Substitutions in a minibinder against a Fusarium CENP-V/GFA domain protein

The target is a CENP-V/GFA domain-containing protein from Fusarium.

Target sequence: MASPSNSSSKILEGGCLCEAVRYKISFPKDHSLSNDTLGCICQCTQCRKQTGSFFLATLTVPVSAIEWQGTSEDKIKRYRKSENIARGFCGDCGSFLFWHPDGQDISIATGSLDPLYLFGEGVEGKSEIPPDGYAKEIFSGHFNVEFCESEIKGVTDGMPILHKGKRCQGDSSKS

Starting binder: VTYTRATMLRMIDFGEKIGIITPESAERLRRSLAERGERVSDDDDDDVRMIRFAFRKALRKTEDAEVRAQLERFLQ

Here is the predicted structure of the unmutated complex.
């Protein structure tokens, strides 16, 4: 991957499974992924149904920080349970990509980031990317864990990462 | 979390006042809220989720103690 040529200090790239949708996230050089509560792990029923997983992990960024590459925007489809929130996915392969309340920052599914940016290459000094990638920084203790009252007994209730962030109330198991 | 309609209106007004909810979004939210029952919950209501999302971001970014205290009260 080519090095960034702009003034940004951190670049994260990702996309959908079929690569028809690609994006690049650029942060200012003084932006901290660990000191802002930009990460979120949500266990609500909507997140589970939308992704097919026990929870959804996201990174929230300003819309201006994300650049959709090539014809990616033509491939994105949006589901709106209500008119105010878009749940974005690739129309070709179905990969879930983002949760976006209109007029607000966009929450990117962290699983759609490329492996290099998630967990790095394990070698210091080779590139601008930390040897362990960025996922560790994003989920380093200041992130939110949403809908903790919807924890699944014997499954998610014992996962260390779900007890590491700020645990937020909410129970969607009855909806 | 469940809010009364009156509390939701105060949250929308406050969010608009401090600039974290645009006037256009605030108008849309007020119109949508007028069609709701007396109480709304974030379990099934995307408007509640949207407002709380904006408030949580503001709480983490603002240094104004009175704004922070009010945001914390709304997010309880």
């Amino acid at each position: 991957m080519a090095s960034p040529s702009n003034s940004s200090s951190k670049i994260l790239e990702g996309g959908c499974l079929c690569e028809a949708v690609r994006y690049k996230i650029s942060f200012p050089k003084d932006h901290s992924l660990s000191n802002d509560t930009l990460g979120c792990i949500c266990q609500c029923t909507q997140c589970r149904k939308q992704t097919g997983s026990f929870f959804l992990a996201t990174l929230t960024v300003p819309v201006s920080a994300i650049e959709w590459q090539g014809t990616s925007e033509d491939k994105i489809k949006r589901y709106r349970k209500s008119e105010n929130i878009a749940r974005g996915f690739c129309g070709d392969c179905g990969s879930f990509l983002f949760w976006h309340p209109d007029g607000q920052d966009i929450s990117i599914a962290t699983g759609s980031l490329d492996p290099l940016y998630l967990f790095g290459e394990g070698v210091e000094g080779k590139s601008e990317i930390p040897p362990d990638g960025y996922a560790k920084e994003i989920f380093s203790g200041h992130f939110n864990v949403e809908f903790c009252e919807s924890e699944i007994k014997g499954v998610t209730d014992g996962m260390p990462i779900l007890h590491k962030g700020k645990r937020c109330q909410g129970d969607s198991s009855k909806s | 979390v469940t809010y009364t309609r009156a509390t939701m209106l105060r949250m929308i007004d406050f969010g608009e006042k401090i600039g974290i909810i645009t006037p256009e979004s605030a108008e849309r939210l007020r119109r949508s809220l007028a069609e709701r029952g007396e109480r709304v919950s974030d379990d099934d209501d995307d408007d509640v989720r949207m407002i709380r999302f904006a408030f949580r971001k503001a709480l983490r970014k603002t240094e104004d103690a009175e704004v922070r205290a009010q945001l914390e009260r709304f997010l309880q």

All structures and binding changes described here are a computational model's predictions rather than experimental observations.

1. Mutant F53Y is inferior to the starting design by the score. In helix 3 of the binder, F53 rests against the target's T60, W99, P101, Q104 and D105. Tyrosine adds only a hydroxyl, yet the mutant cannot be placed reliably on the target. This partly nonpolar patch may have little tolerance for a longer side chain with a polar tip.

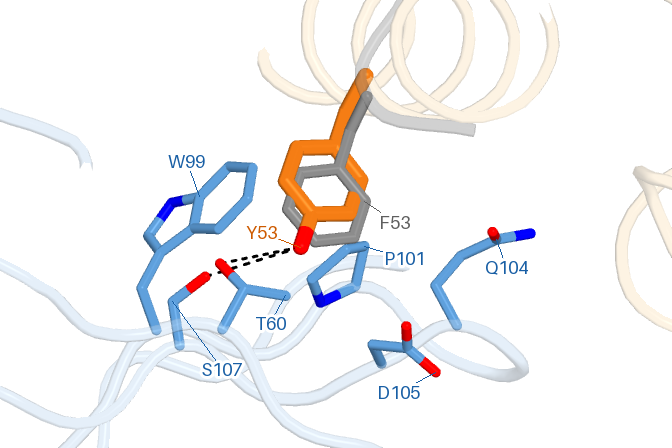
Binder substitution F53Y, with the old side chain in gray, the new one in orange, and target residues including T60, W99 and P101 in blue. Here and below, any dashes link polar atoms that lie close in one sampled model; the text counts only contacts that most of the models share.

2. R28W/F53A is also inferior by the score. It replaces the helix 2 arginine that hydrogen-bonds to target N84 and removes the ring that covers target W99 and P101. No dependable binding geometry emerges. Losing the ring is a plausible cause, but the two substitutions cannot be judged separately.

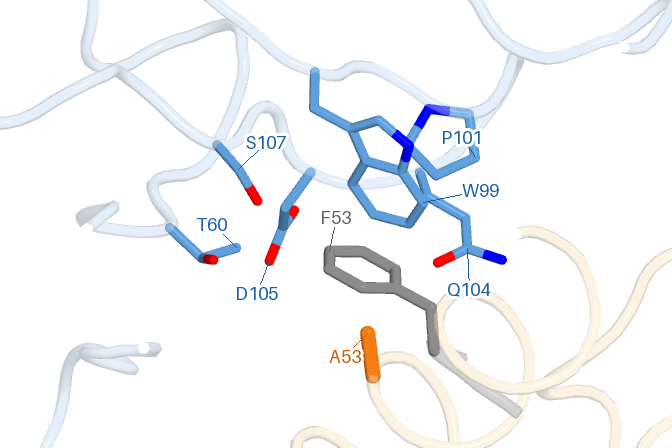
Binder substitution F53A, shown with target T60, W99, P101 and Q104.

3. For R28F/R49W, the score is inferior to that of the start. Binder R49, in helix 3, originally lies against target Q46 and F147. Both flexible, charged arginines become rigid aromatics, and the binder's placement is too uncertain to show new contacts. Either substitution could be responsible.

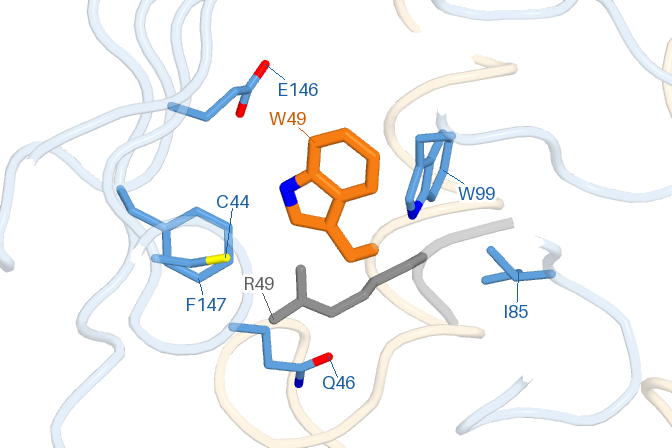
Binder substitution R49W, shown with target C44, Q46, W99 and F147.

4. A54N proves inferior by the score. The helix 3 alanine only grazes target Q104, and the mutant has no trustworthy docked arrangement. Asparagine is larger, more polar and less favorable in a helix, so crowding or a less stable helix are possible explanations.

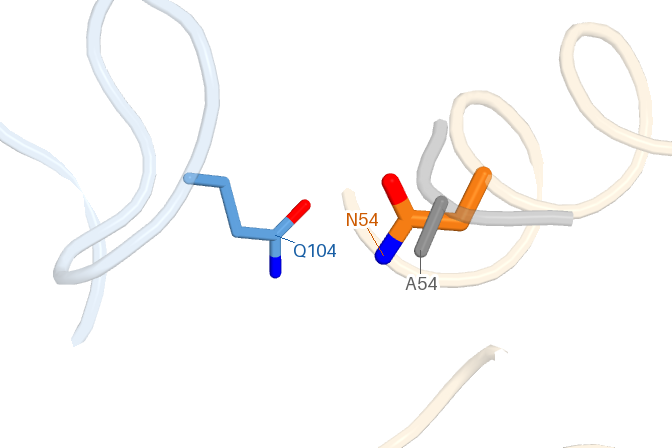
Binder substitution A54N, shown with target Q104.

5. R49Y is inferior by the score, leaving the starting design as the incumbent. The arginine's packing against target Q46 and F147 gives way to an uncertain placement of the whole binder. Because this substitution stands alone, it suggests that arginine's flexibility or charge suits the site better than an aromatic ring does.

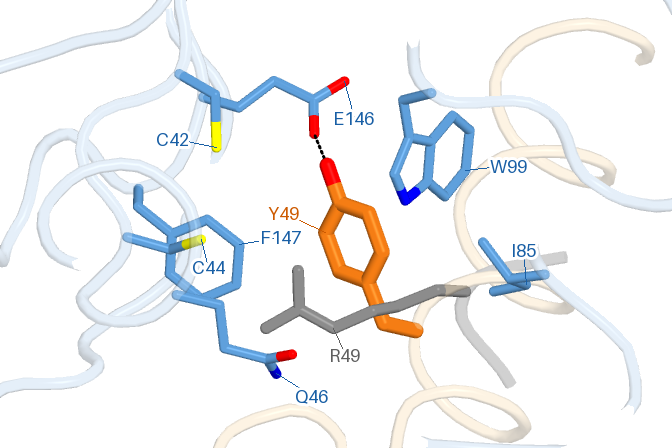
Binder substitution R49Y, shown with target C44, Q46, E146 and F147.

6. R39F is superior by the score and becomes the incumbent. Neither residue at this strand 2 position keeps a steady contact with the target. Elsewhere, binder loop residue D43 gains packing against target F147 and G170 and a hydrogen bond to the backbone of target D171. The benefit may be indirect, through the way the loop sits, since no contact of F39 accounts for it.

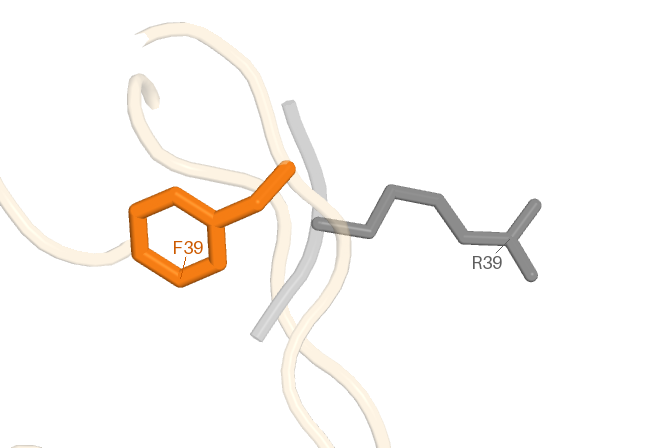
Binder substitution R39F, with the old binder laid onto the new pose and no target residue close enough to be drawn.

7. F53R, made on the R39F incumbent, is inferior by the score. Arginine still lies against target W99 and P101, and it hydrogen-bonds to target S107 and the D105 backbone, but the ring's packing with T60, Q104 and D105 is gone. Among other losses, the backbone of binder I20 no longer bonds to target Q104. The new polar contacts apparently cannot substitute for a well-fitted phenyl ring.

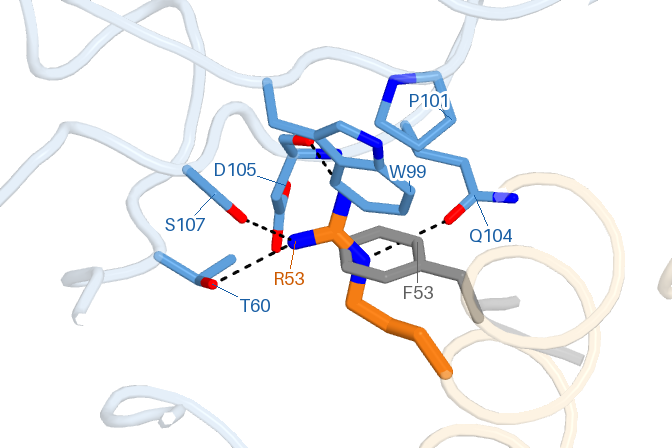
Binder substitution F53R, shown with target W99, P101, D105 and S107.

8. S25I/M50Y is far superior by the score, and both substitutions join R39F in the incumbent. In helix 3, Y50 keeps methionine's packing against target I85 and P101, extends it to N84, D102 and Q104, and hydrogen-bonds to Q104 and the D102 backbone. In helix 2, I25 exchanges serine's hydrogen bond to that same backbone for packing against D102. Binder R28 gains a salt bridge to target E83, while binder D43 loses its recently acquired contacts. Tyrosine seems well matched to a nonpolar patch with a polar rim, although its share of the gain is not isolated.

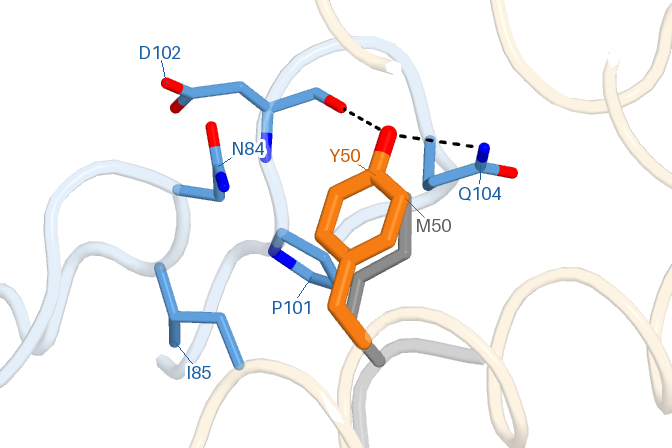
Binder substitution M50Y, shown with target N84, I85, P101, D102 and Q104.

9. R52K/K57R is about level with the incumbent by the score and is not kept. Both positions lie in helix 3. K52 loses arginine's salt bridge to target D171 and hydrogen bond to S173. R57 preserves the salt bridge to target D105 and adds hydrogen bonds to Q104 and the G103 backbone. The losses and gains may cancel, or neither may matter much.

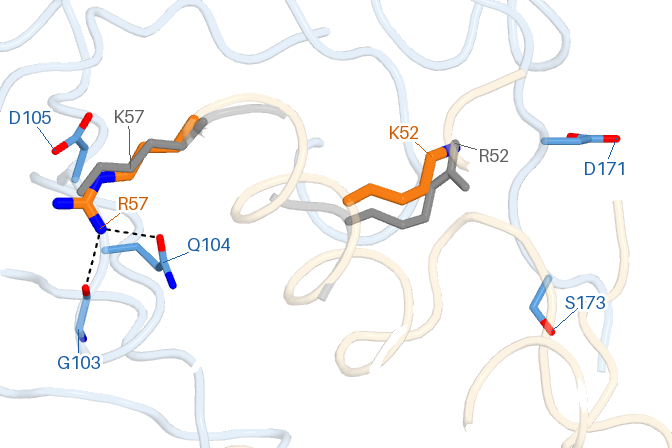
Binder substitutions R52K/K57R, shown with target G103, Q104, D105, D171 and S173.

10. By the score, R49I is inferior to the incumbent. Arginine here reaches target C44, Q46 and F147, whereas isoleucine touches target W99 instead. The short, branched side chain presumably cannot span the same distance. Taken with the aromatic mutants, this suggests that the position favors a long, flexible, charged residue over hydrophobic bulk.

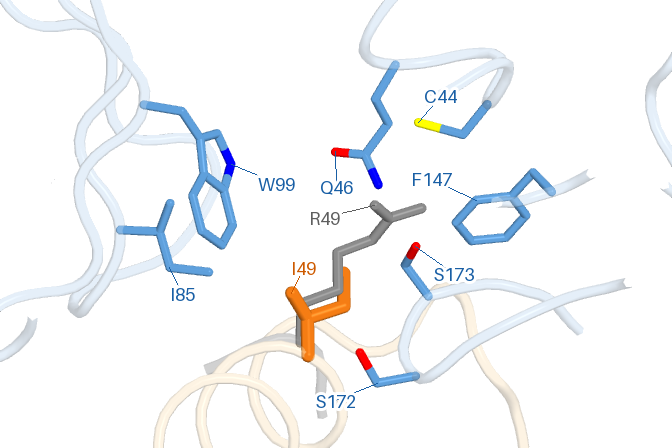
Binder substitution R49I, shown with target C44, Q46, W99 and F147.

11. K57Q is superior by the score and is carried forward in the new incumbent. Lysine's salt bridge to target D105 becomes a neutral hydrogen bond, and the packing against D105 remains. Glutamine may be less costly to withdraw from water than a charged lysine, though the contacts alone do not establish why it is preferred.

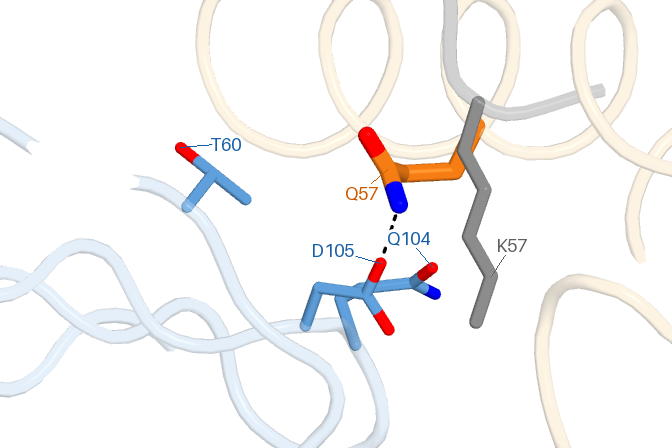
Binder substitution K57Q, shown with target T60, Q104 and D105.

12. T22L leaves the score essentially unchanged, so T22 stays. This loop threonine has no persistent target contact, and leucine merely brushes target G103. Other contacts shift both ways: binder R56, for example, gains a salt bridge to target E146 but loses packing against S173. Position 22 appears too peripheral for added hydrophobic surface to help.

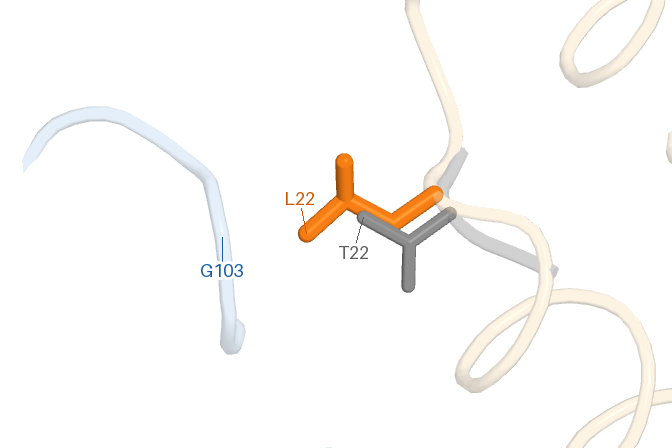
Binder substitution T22L, shown with target G103.

13. R56Q is comparable to the incumbent by the score and is not adopted. The helix 3 arginine lies against target D171 and S173, forms a salt bridge with D171 and hydrogen-bonds to S172. Glutamine still touches D171 and hydrogen-bonds to both D171 and S172. A neutral polar side chain seems sufficient here.

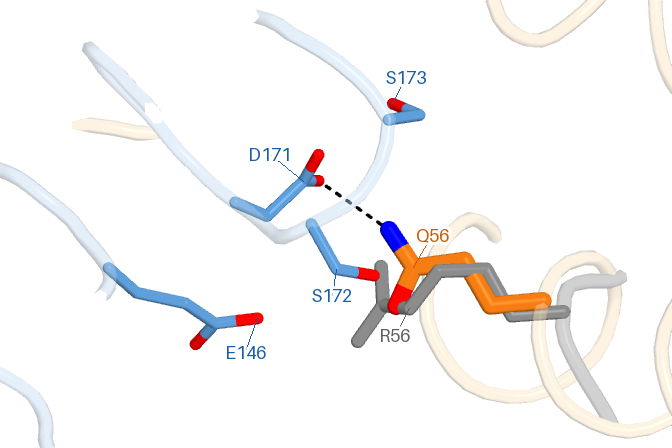
Binder substitution R56Q, shown with target E146, D171, S172 and S173.

14. With I25T, the design is inferior by the score. Isoleucine's packing against target D102 disappears, and the smaller, more polar threonine only skims target N84. Binder R28 also loses its packing against N84. This suggests that nonpolar bulk at position 25 is useful alongside Y50, perhaps partly by supporting the neighboring arginine.

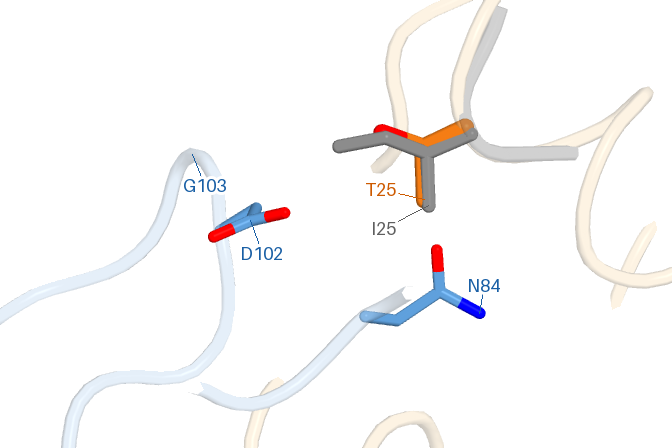
Binder substitution I25T, shown with target N84, D102 and G103.

15. D43R roughly ties the incumbent by the score and is set aside. The loop aspartate sits near the like charge of target E149, and arginine turns that pairing into a salt bridge. Binder D47 gains a hydrogen bond to target S82, while binder D46 loses packing there. The charge reversal brings no evident benefit, possibly because water screens the interaction.

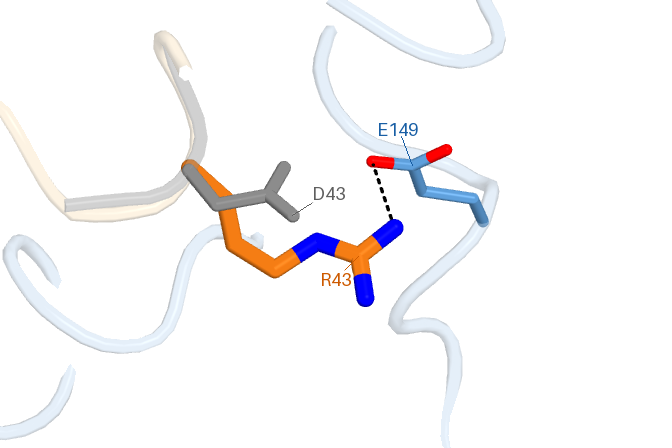
Binder substitution D43R, shown with target E149.

16. A54N, now made on the S25I/R39F/M50Y/K57Q incumbent, is far inferior by the score. Alanine in this background sits against target Q104. Asparagine keeps that contact and adds a hydrogen bond, but the bond from the binder's I20 backbone to Q104 is lost, as is the packing of binder R28 against target N84. The larger side chain may disturb the arrangement around Q104 or weaken helix 3, and either would fit its earlier result.

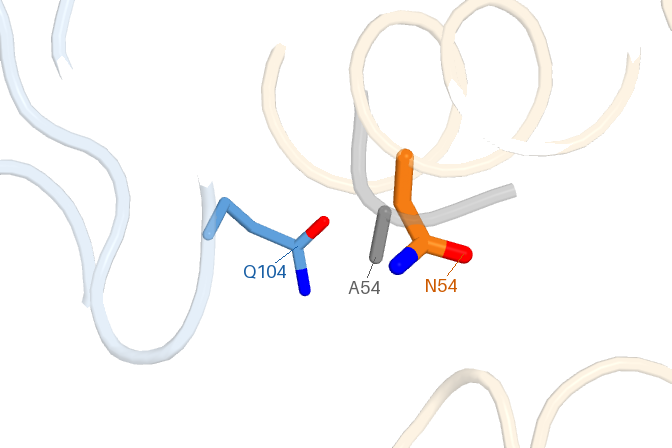
Binder substitution A54N, shown beside target Q104.

17. R28K is on a par with the incumbent by the score, and R28 is retained. Arginine forms salt bridges with target E83 and D102, hydrogen-bonds to N84, and lies against E83 and N84. Lysine keeps only the packing and salt bridge with E83. A positive charge near E83 may therefore supply most of what this position contributes.

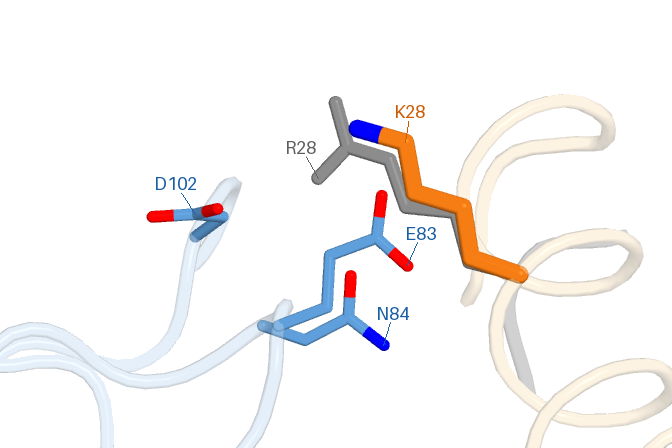
Binder substitution R28K, shown with target E83, N84 and D102.

The best design overall is S25I/R39F/M50Y/K57Q. It is far superior to the start by the score, and its interface is predicted with confidence.

Final binder: VTYTRATMLRMIDFGEKIGIITPEIAERLRRSLAERGEFVSDDDDDDVRYIRFAFRQALRKTEDAEVRAQLERFLQ

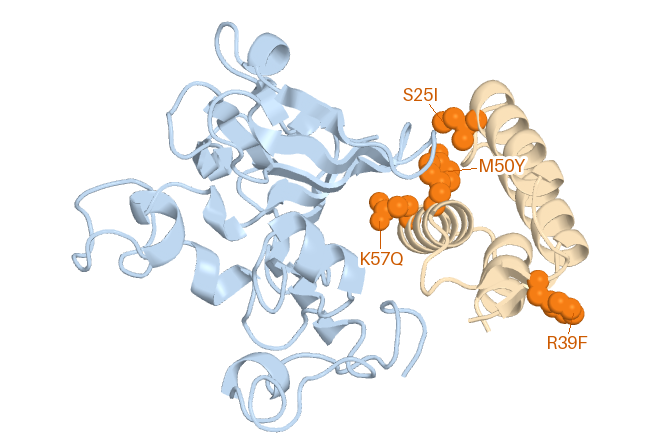
The whole final complex, with the target in pale blue, the binder in pale orange, and the side chains that differ from the start as orange spheres.

The predictions favor a binder whose helix 3 covers the target's I85, W99 and P101 while engaging the loop from D102 to D105. Binder position 53 does best with phenylalanine among the residues tried. Tyrosine at 50 combines packing with hydrogen bonds, and together with isoleucine at 25 it gives the largest predicted gain. Alanine at 54 appears to leave room for target Q104, which also bonds to the binder's I20 backbone. Arginine is preferred at 49, where it reaches target C44 and F147.

Around this center, the predictions favor polar side chains and allow more variety. Binder position 28 accepts arginine or lysine opposite target E83, position 56 accepts arginine or glutamine opposite target D171, and position 57 prefers glutamine to lysine opposite target D105. Binder D46 pairs with target R87 in both the starting and final models, although its importance is untested. Phenylalanine at binder position 39 is favored despite having no lasting target contact.

The changes to avoid, according to the predictions, are tyrosine or arginine at binder position 53, aromatic or branched hydrophobic residues at 49, asparagine at 54 and threonine at 25. An added hydrogen bond or salt bridge does not by itself improve predicted binding, particularly when it comes at the expense of existing contacts around target Q104.